# An antibody against a Bacteroidota sigma factor region 4 domain

A phenylalanine stood out on one helix of the target, a greasy ring among charged and polar neighbours. The target was an RNA polymerase sigma factor 70 region 4 type 2 domain-containing protein from Bacteroidota, and the binder was an antibody Fv. Every structure and outcome here was computed, and none was measured.

Target sequence: MLNKIIKMKQVIDSLPPKCREIIIMNKLQGVKYKDIAEHRGISVKTVESQMRIAFNKIREAFKEDYALMFLMFG

Starting antibody: VH: EVQLVESGGGLVQPGGSLRLSCAASGYTFIFYSIHWVRQAPGKGLEWIGGITLYFGATIFSPKFKGRFTISADTSKNTAYLQMNSLRAEDTAVYYCARQQGYFAFAYWGQGTLVTVSS VL: DIQMTQSPSSLSASVGDRVTITCRASSSVSSIFLHWYQQKPGKAPKLLIYSGSNLQSGVPSRFSGSRSGTDFTLTISSLQPEDFATYYCQQFDPSRDAVTFGQGTKVEIK

Computed backbone of the complex, before any changes:
Amino acid sequence: MLNKIIKMKQVIDSLPPKCREIIIMNKLQGVKYKDIAEHRGISVKTVESQMRIAFNKIREAFKEDYALMFLMFG
Amino acid sequence: EVQLVESGGGLVQPGGSLRLSCAASGYTFIFYSIHWVRQAPGKGLEWIGGITLYFGATIFSPKFKGRFTISADTSKNTAYLQMNSLRAEDTAVYYCARQQGYFAFAYWGQGTLVTVSS
Amino acid sequence: DIQMTQSPSSLSASVGDRVTITCRASSSVSSIFLHWYQQKPGKAPKLLIYSGSNLQSGVPSRFSGSRSGTDFTLTISSLQPEDFATYYCQQFDPSRDAVTFGQGTKVEIK
């Protein structure tokens, strides 16, 4: 359990900066996709694309535990 | 705006089956998990389980494992709760909820009533 | 399993009162996984406080969450007429992959 939280933080920290910022804003701070898009000067489609990149990297890092780790983010 | 609408509740006999639907709108469906929570009349909230839509993986309360199944149709933006071998104690209002981070349930439907009686 | 014991089960209070509701886990729970909800009769629960102390968007600042040791507390600093409802704590235990709710605290008008 504690190791999974530490590993999740490491995976998030390893994400490309734009991707990392977007996942933190949306999943941890609850910022809506449209507001992220406006803040960053990008499209909502770009926010979605960055979120898919983050989700796929999380899946690769956690293998059998990835579903639980996604549920932790929502 | 984010909306969740449950449907499929009704009267069912003990031993019967029922499928509930949770129609979602106002957001990109696959990026958020959906959970089912029930509340018996005059009682507290009870978590049933949830599904991560991006991967389709599920998590269940041990109490409901084997009798209830959670699924989704991403083409219809709809999650489902399949309930089998129903008993009188399954009588409750059934809610679906969209998860925010760390299993916080920020958005809920209005609920649908399931009554199990002989 | 982690069991959430809420206290009190019910209370009567007047408008303007400070109200404190406590949630105690049967085992250690990380604050990030503990949340508070308000529910009025015939309505779905409404998220008030997430991850121990963070105020959900649109929730009045008179609501706050805190922790002392194994006790998590929801505080309403000055009770308003619209705050008469039932309140639930909820946690997730990642070691058991389980969500549990407290049994609820009904706040009634005196």

Residues prefixed H: or L: belong to the antibody's heavy or light chain, and unprefixed ones to the target. Numbering is sequential along each chain.

That phenylalanine, F55, began in contact with heavy-chain loops CDR-H1 and CDR-H2, while CDR-H3 and the light chain met the target's hydrophobic ends. A script chose the replacements, building each mutant on the running best.

## H:F31E, H:Y32F and H:Y54A

The mutant combining H:F31E, H:Y32F and H:Y54A was predicted to be deleterious, and had no reliable pose. H:F31 had rested against Y33, E48, M51, R52 and F55, while H:Y32 and H:Y54 hydrogen-bonded to N26 and N56. Removing two rings and both tyrosine hydroxyls probably cost packing and polar contacts together.

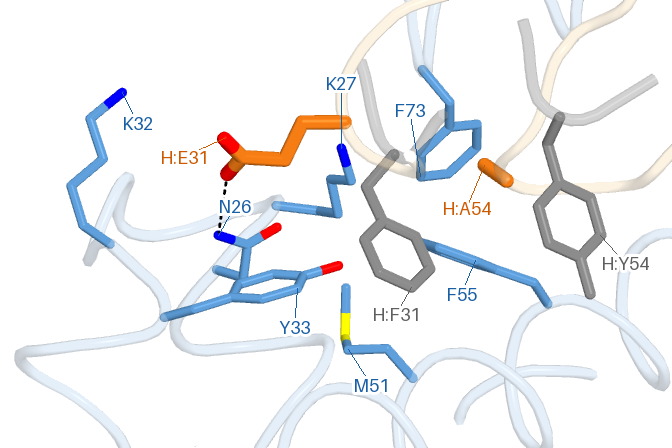
H:F31E and H:Y54A near Y33, M51 and F55, with old side chains gray, new ones orange and target residues blue. The close-ups each come from a single predicted structure, whose polar contacts are dashed; the discussion ignores those that don't recur across predictions.

## H:F31T and H:Y102R

Pairing H:F31T with H:Y102R was predicted to weaken binding severely. No dependable complex emerged. Threonine could hardly span the patch under H:F31, and arginine brought charge to a CDR-H3 position that had leaned on hydrophobic L28 and M72. Either could have been responsible.

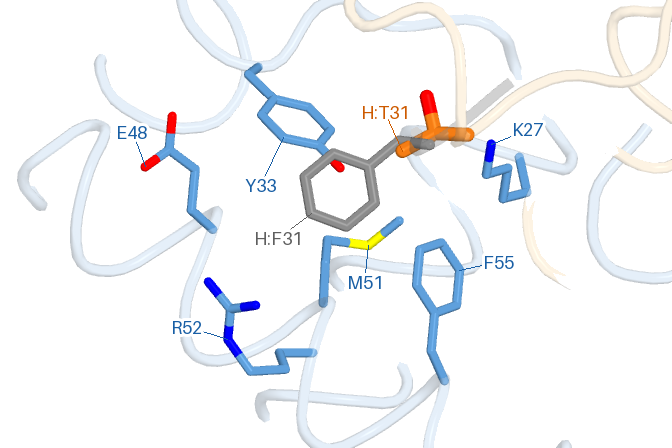
H:F31T beside Y33, M51, R52 and F55.

## H:T52W, H:Q100L and H:Y102F

Together, H:T52W, H:Q100L and H:Y102F were inferior by the score, with an uncertain pose. H:T52 had sat against A67 and L71, where tryptophan may have been too bulky. H:Q100 had only grazed the target, and phenylalanine preserved the ring of H:Y102, but neither replacement was tested alone.

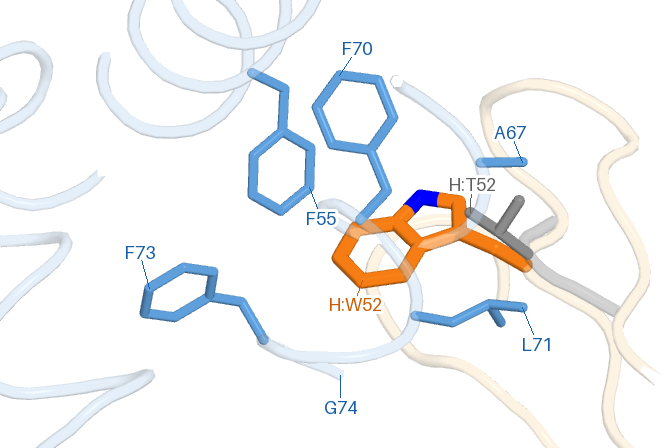
H:T52W near A67, F70 and L71.

## H:F31A and H:F103S

H:F31A with H:F103S was predicted to be damaging, and the antibody could not be placed reliably. Both replacements removed a ring, one from the F55 patch and one from L71 and M72. Such small side chains would probably have left both surfaces poorly covered.

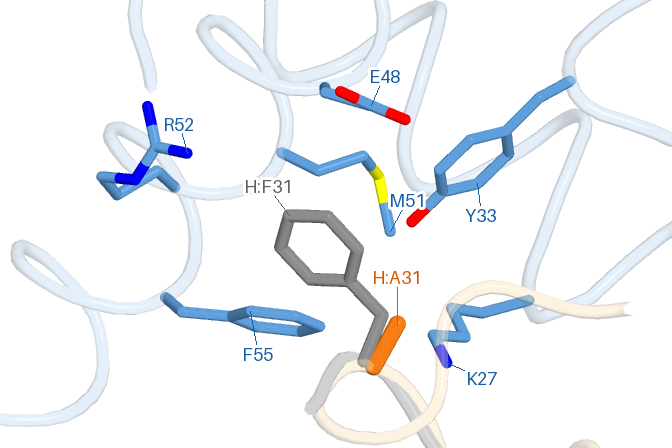
H:F31A facing Y33, M51 and F55.

## H:L53I, H:G101I and L:P94I

H:L53I, H:G101I and L:P94I were jointly predicted to strengthen binding, and became the running best. Glycine at H:101 had merely brushed the target, whereas isoleucine packed against K27, L28 and M72. In CDR-L3, L:I94 kept the proline's contact with M1 and added K4. Neither residue at H:53 made steady contact. The added nonpolar packing plausibly outweighed CDR-H2's lost contacts with Y66 and A67.

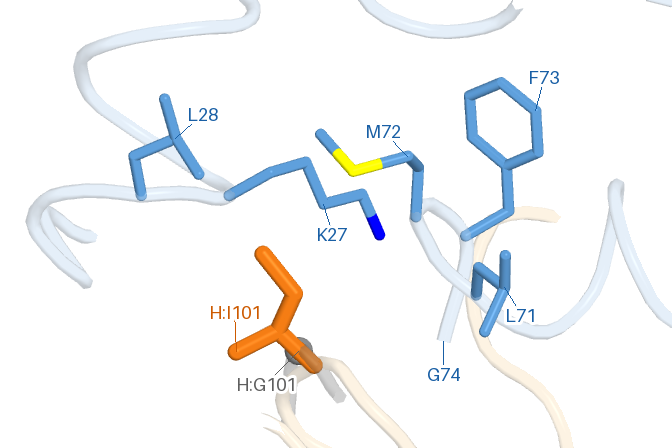
H:G101I among K27, L28 and M72.

## H:S33R, H:F55L and L:F92L

The combination of H:S33R, H:F55L and L:F92L was far inferior by the score and yielded no trustworthy pose. H:S33 had been tucked against F70 and hydrogen-bonded to the terminal G74, probably leaving little room for arginine. The leucines replaced rings that had contacted F55, R59 and M69 (H:F55) and L71 (L:F92).

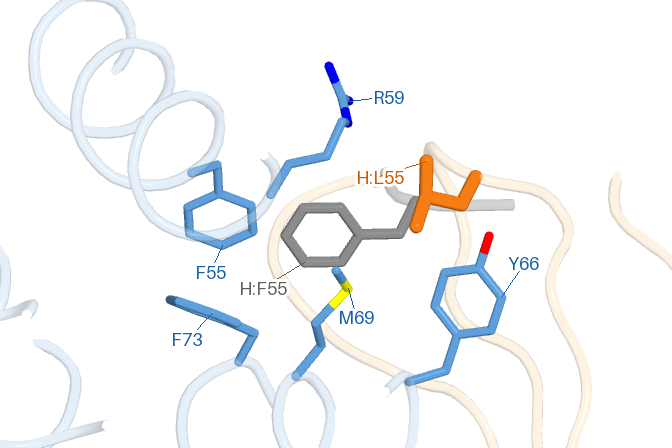
H:F55L near F55, R59 and M69, with the mutant laid onto the earlier pose.

## H:Y32P, H:I51F and L:I94P

Introducing H:Y32P, H:I51F and L:I94P was predicted to be strongly deleterious. The pose became unreliable. Proline could not supply H:Y32's side-chain hydrogen bond to N26 and may have distorted CDR-H1. H:I51 had only skimmed F70, while L:I94P restored a residue that had reached M1 but not K4.

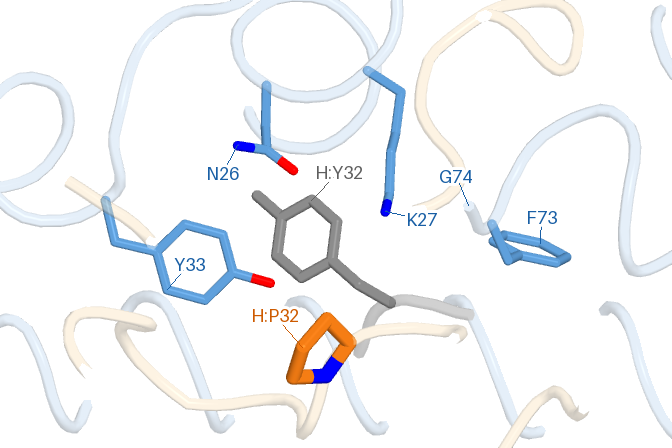
H:Y32P near N26, K27 and Y33, with the mutant overlaid on the earlier pose.

## H:F31N, H:Y54R and H:Y102I

H:F31N, H:Y54R and H:Y102I were predicted to weaken binding greatly, leaving no credible arrangement. Three aromatics disappeared at once, two from around F55 and one from M72. Arginine at H:54 would also have faced R59, so charge repulsion may have contributed.

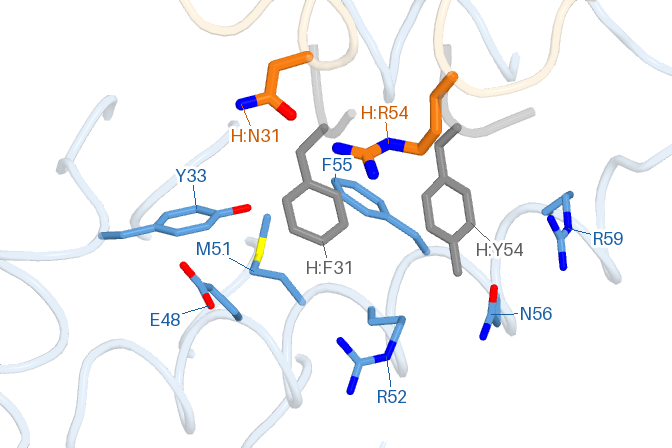
H:F31N and H:Y54R around R52, F55 and R59.

## H:G50R and L:I94V

The mutant carrying H:G50R and L:I94V was predicted to be highly damaging, and its placement was uncertain. Valine only trimmed the side chain touching M1 and K4. Crowding at H:50 seemed the likelier cause, since a long, charged arginine replaced a glycine lying just beside F70.

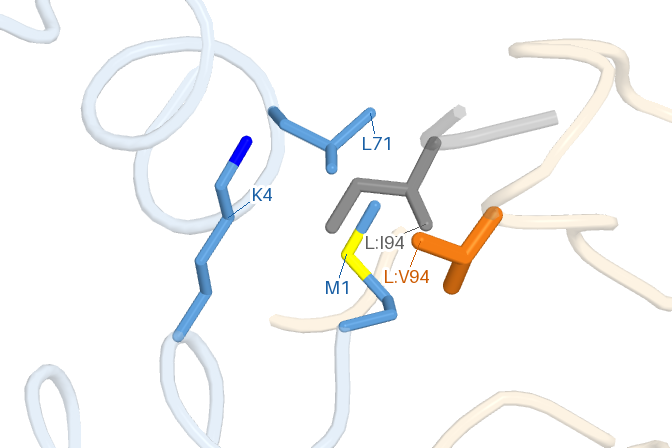
L:I94V near M1 and K4.

## H:I51P, L:S28G and L:S30T

H:I51P, L:S28G and L:S30T proved far inferior by the score, without a dependable pose. The contacts did not explain this, as the original residues touched the target faintly at most. Proline may have disturbed the strand leading into CDR-H2.

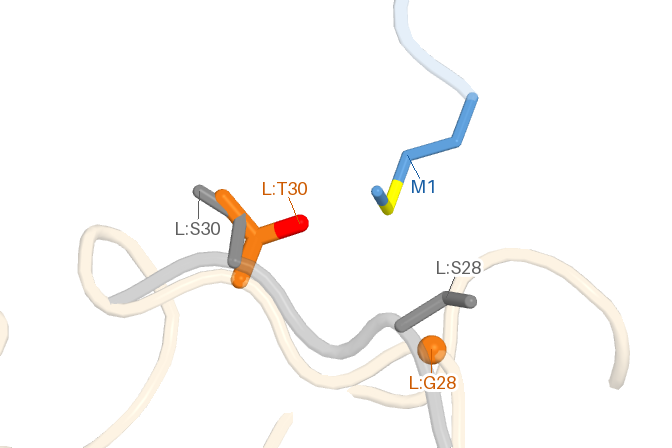
L:S30T and L:S28G with M1, the mutant superimposed on the earlier pose.

## H:Y54F, L:I32L and L:F33L

H:Y54F, L:I32L and L:F33L were predicted to be beneficial as a set, and were carried forward. H:F54 lost the tyrosine's hydrogen bond to N56 but kept its packing and backbone bond to R59, and also reached R52. The hydroxyl therefore appeared dispensable. In CDR-L1, L:L32 stayed on I5, while L:L33 loosened its contact with I5 and L71. No single replacement could be credited.

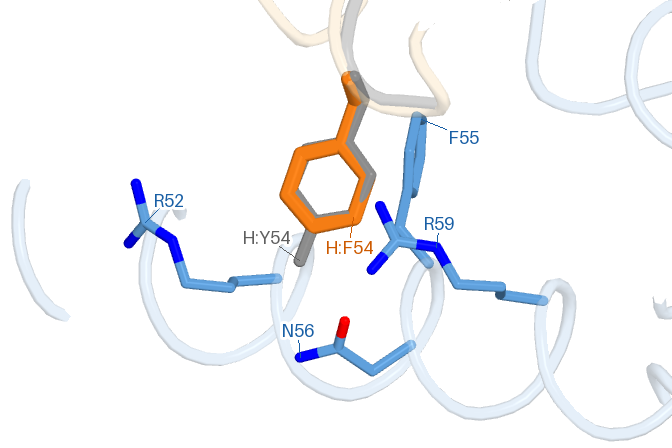
H:Y54F against R52, F55, N56 and R59.

## H:I59S, L:L32M and L:D97L

Combining H:I59S, L:L32M and L:D97L was predicted to be deleterious. Serine at H:59 retained F70 but lost A67, and methionine at L:32 hardly reached I5. Leucine at L:97 still packed against A67 but could not make the aspartate's salt bridge to K4. These losses probably added up.

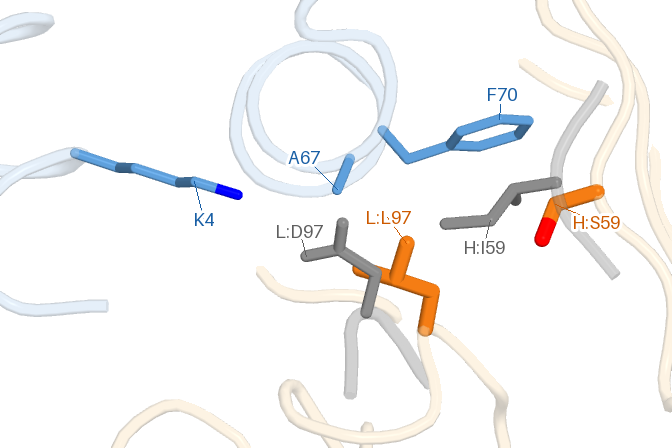
H:I59S and L:D97L with K4, A67 and F70.

## H:F31M, H:S33D and H:F103Y

With H:F31M, H:S33D and H:F103Y, binding was predicted to weaken sharply, and no convincing pose remained. Methionine kept H:31 hydrophobic but lacked the flat ring. Aspartate put negative charge beside F70 and the target's C-terminus, and tyrosine added a hydroxyl near nonpolar F70 and L71. Any of these might have hurt.

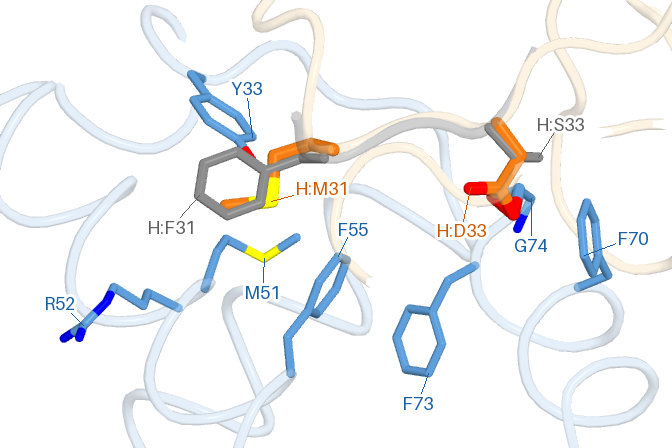
H:F31M and H:S33D near M51, F55, F70 and G74.

## H:F54D, H:F55I and L:Y50V

H:F54D, H:F55I and L:Y50V were predicted to be neutral overall, so the running best stood. The pose shifted. H:D54 formed a salt bridge with R59, and H:I55 settled on Y66 and A67. Framework position L:50 grazed L28 before and after. New contacts apparently offset those lost around F55 and in CDR-H1, including H:F31's backbone bond to K27.

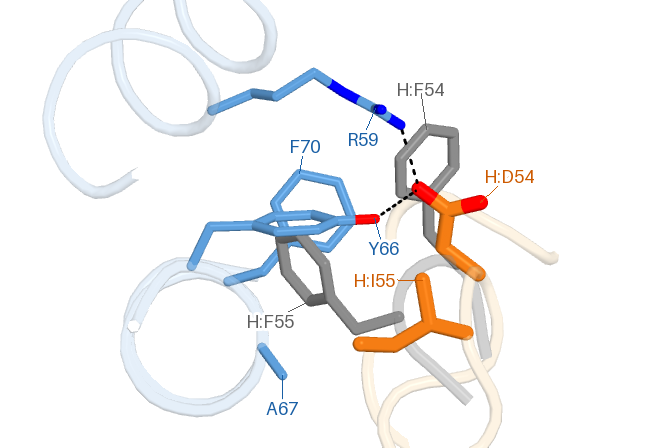
H:F55I and H:F54D near R59, Y66 and A67, with the old binder laid onto the new pose.

## H:Q100T, H:Y102V and L:I94F

The mutant with H:Q100T, H:Y102V and L:I94F was far inferior by the score. Threonine lost the glutamine's hydrogen bond to the N26 backbone. Valine kept the backbone bond to L71 but lost M72, as did neighbouring H:I101. L:F94 extended its reach from K4 to M1, A67 and L71, which apparently could not compensate for the looser CDR-H3.

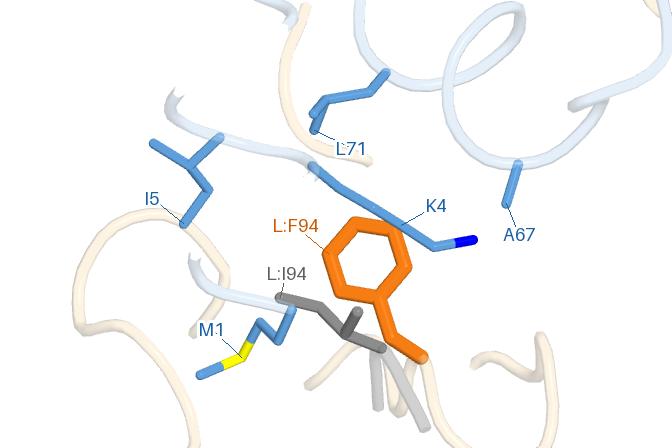
L:I94F among M1, K4, A67 and L71.

## H:A57P and L:V99L

H:A57P with L:V99L was predicted to be advantageous, and became the running best. Alanine had touched Y66, whereas the proline ring packed against A67, F70 and L71. H:T52 gained L71 and H:F55 gained F70, although H:S33 and H:H35 lost F70. Position L:99 made no steady contact either way, so proline was the likelier contributor, though it was never isolated.

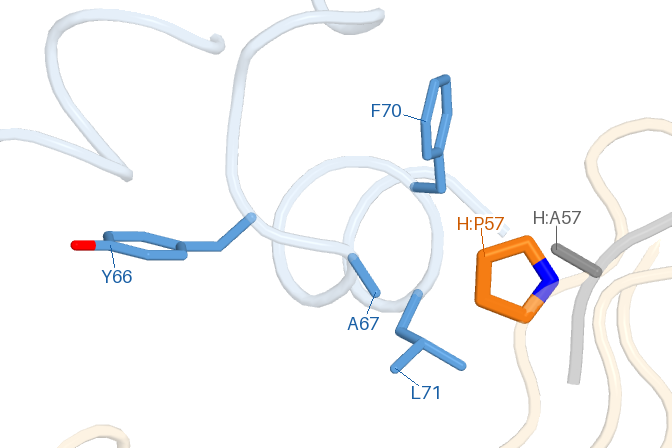
H:A57P beside A67, F70 and L71.

## What the predictions favored

The best design was that last mutant, carrying H:L53I, H:Y54F, H:A57P, H:G101I, L:I32L, L:F33L, L:P94I and L:V99L. It was far superior to the start by the score, although its modelled interface was only moderately confident.

Final antibody: VH: EVQLVESGGGLVQPGGSLRLSCAASGYTFIFYSIHWVRQAPGKGLEWIGGITIFFGPTIFSPKFKGRFTISADTSKNTAYLQMNSLRAEDTAVYYCARQQIYFAFAYWGQGTLVTVSS VL: DIQMTQSPSSLSASVGDRVTITCRASSSVSSLLLHWYQQKPGKAPKLLIYSGSNLQSGVPSRFSGSRSGTDFTLTISSLQPEDFATYYCQQFDISRDALTFGQGTKVEIK

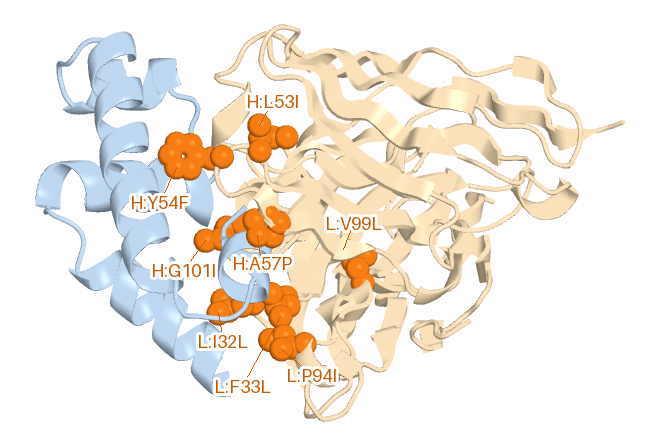
The final complex, with the target pale blue, the binder pale orange and side chains differing from the start as orange spheres.

The predictions favored aromatic cover around F55, supplied by H:F31, H:F54 and H:F55. Every mutant that replaced H:F31 fared worse, though always alongside other replacements. Giving up the two CDR-H2 rings only broke even, in a shifted pose with a salt bridge to R59.

Along the target's C-terminal helix, they favored nonpolar side chains: proline at H:57, isoleucine at H:59 and H:101, and aromatics at H:102, H:103 and L:92. Aliphatic residues at L:32, L:33 and L:94 suited I5 and M1. Polar contacts accompanied this packing, with H:Y32 and H:Q100 bonding to N26, and H:Q99 to the backbone of L71 and M72.

With the caveat that replacements always came in groups, the predictions argued against bulk or charge at the small positions H:33, H:50 and H:52, proline at H:32 or H:51, and shortening the CDR-H3 side chains that met N26 and M72.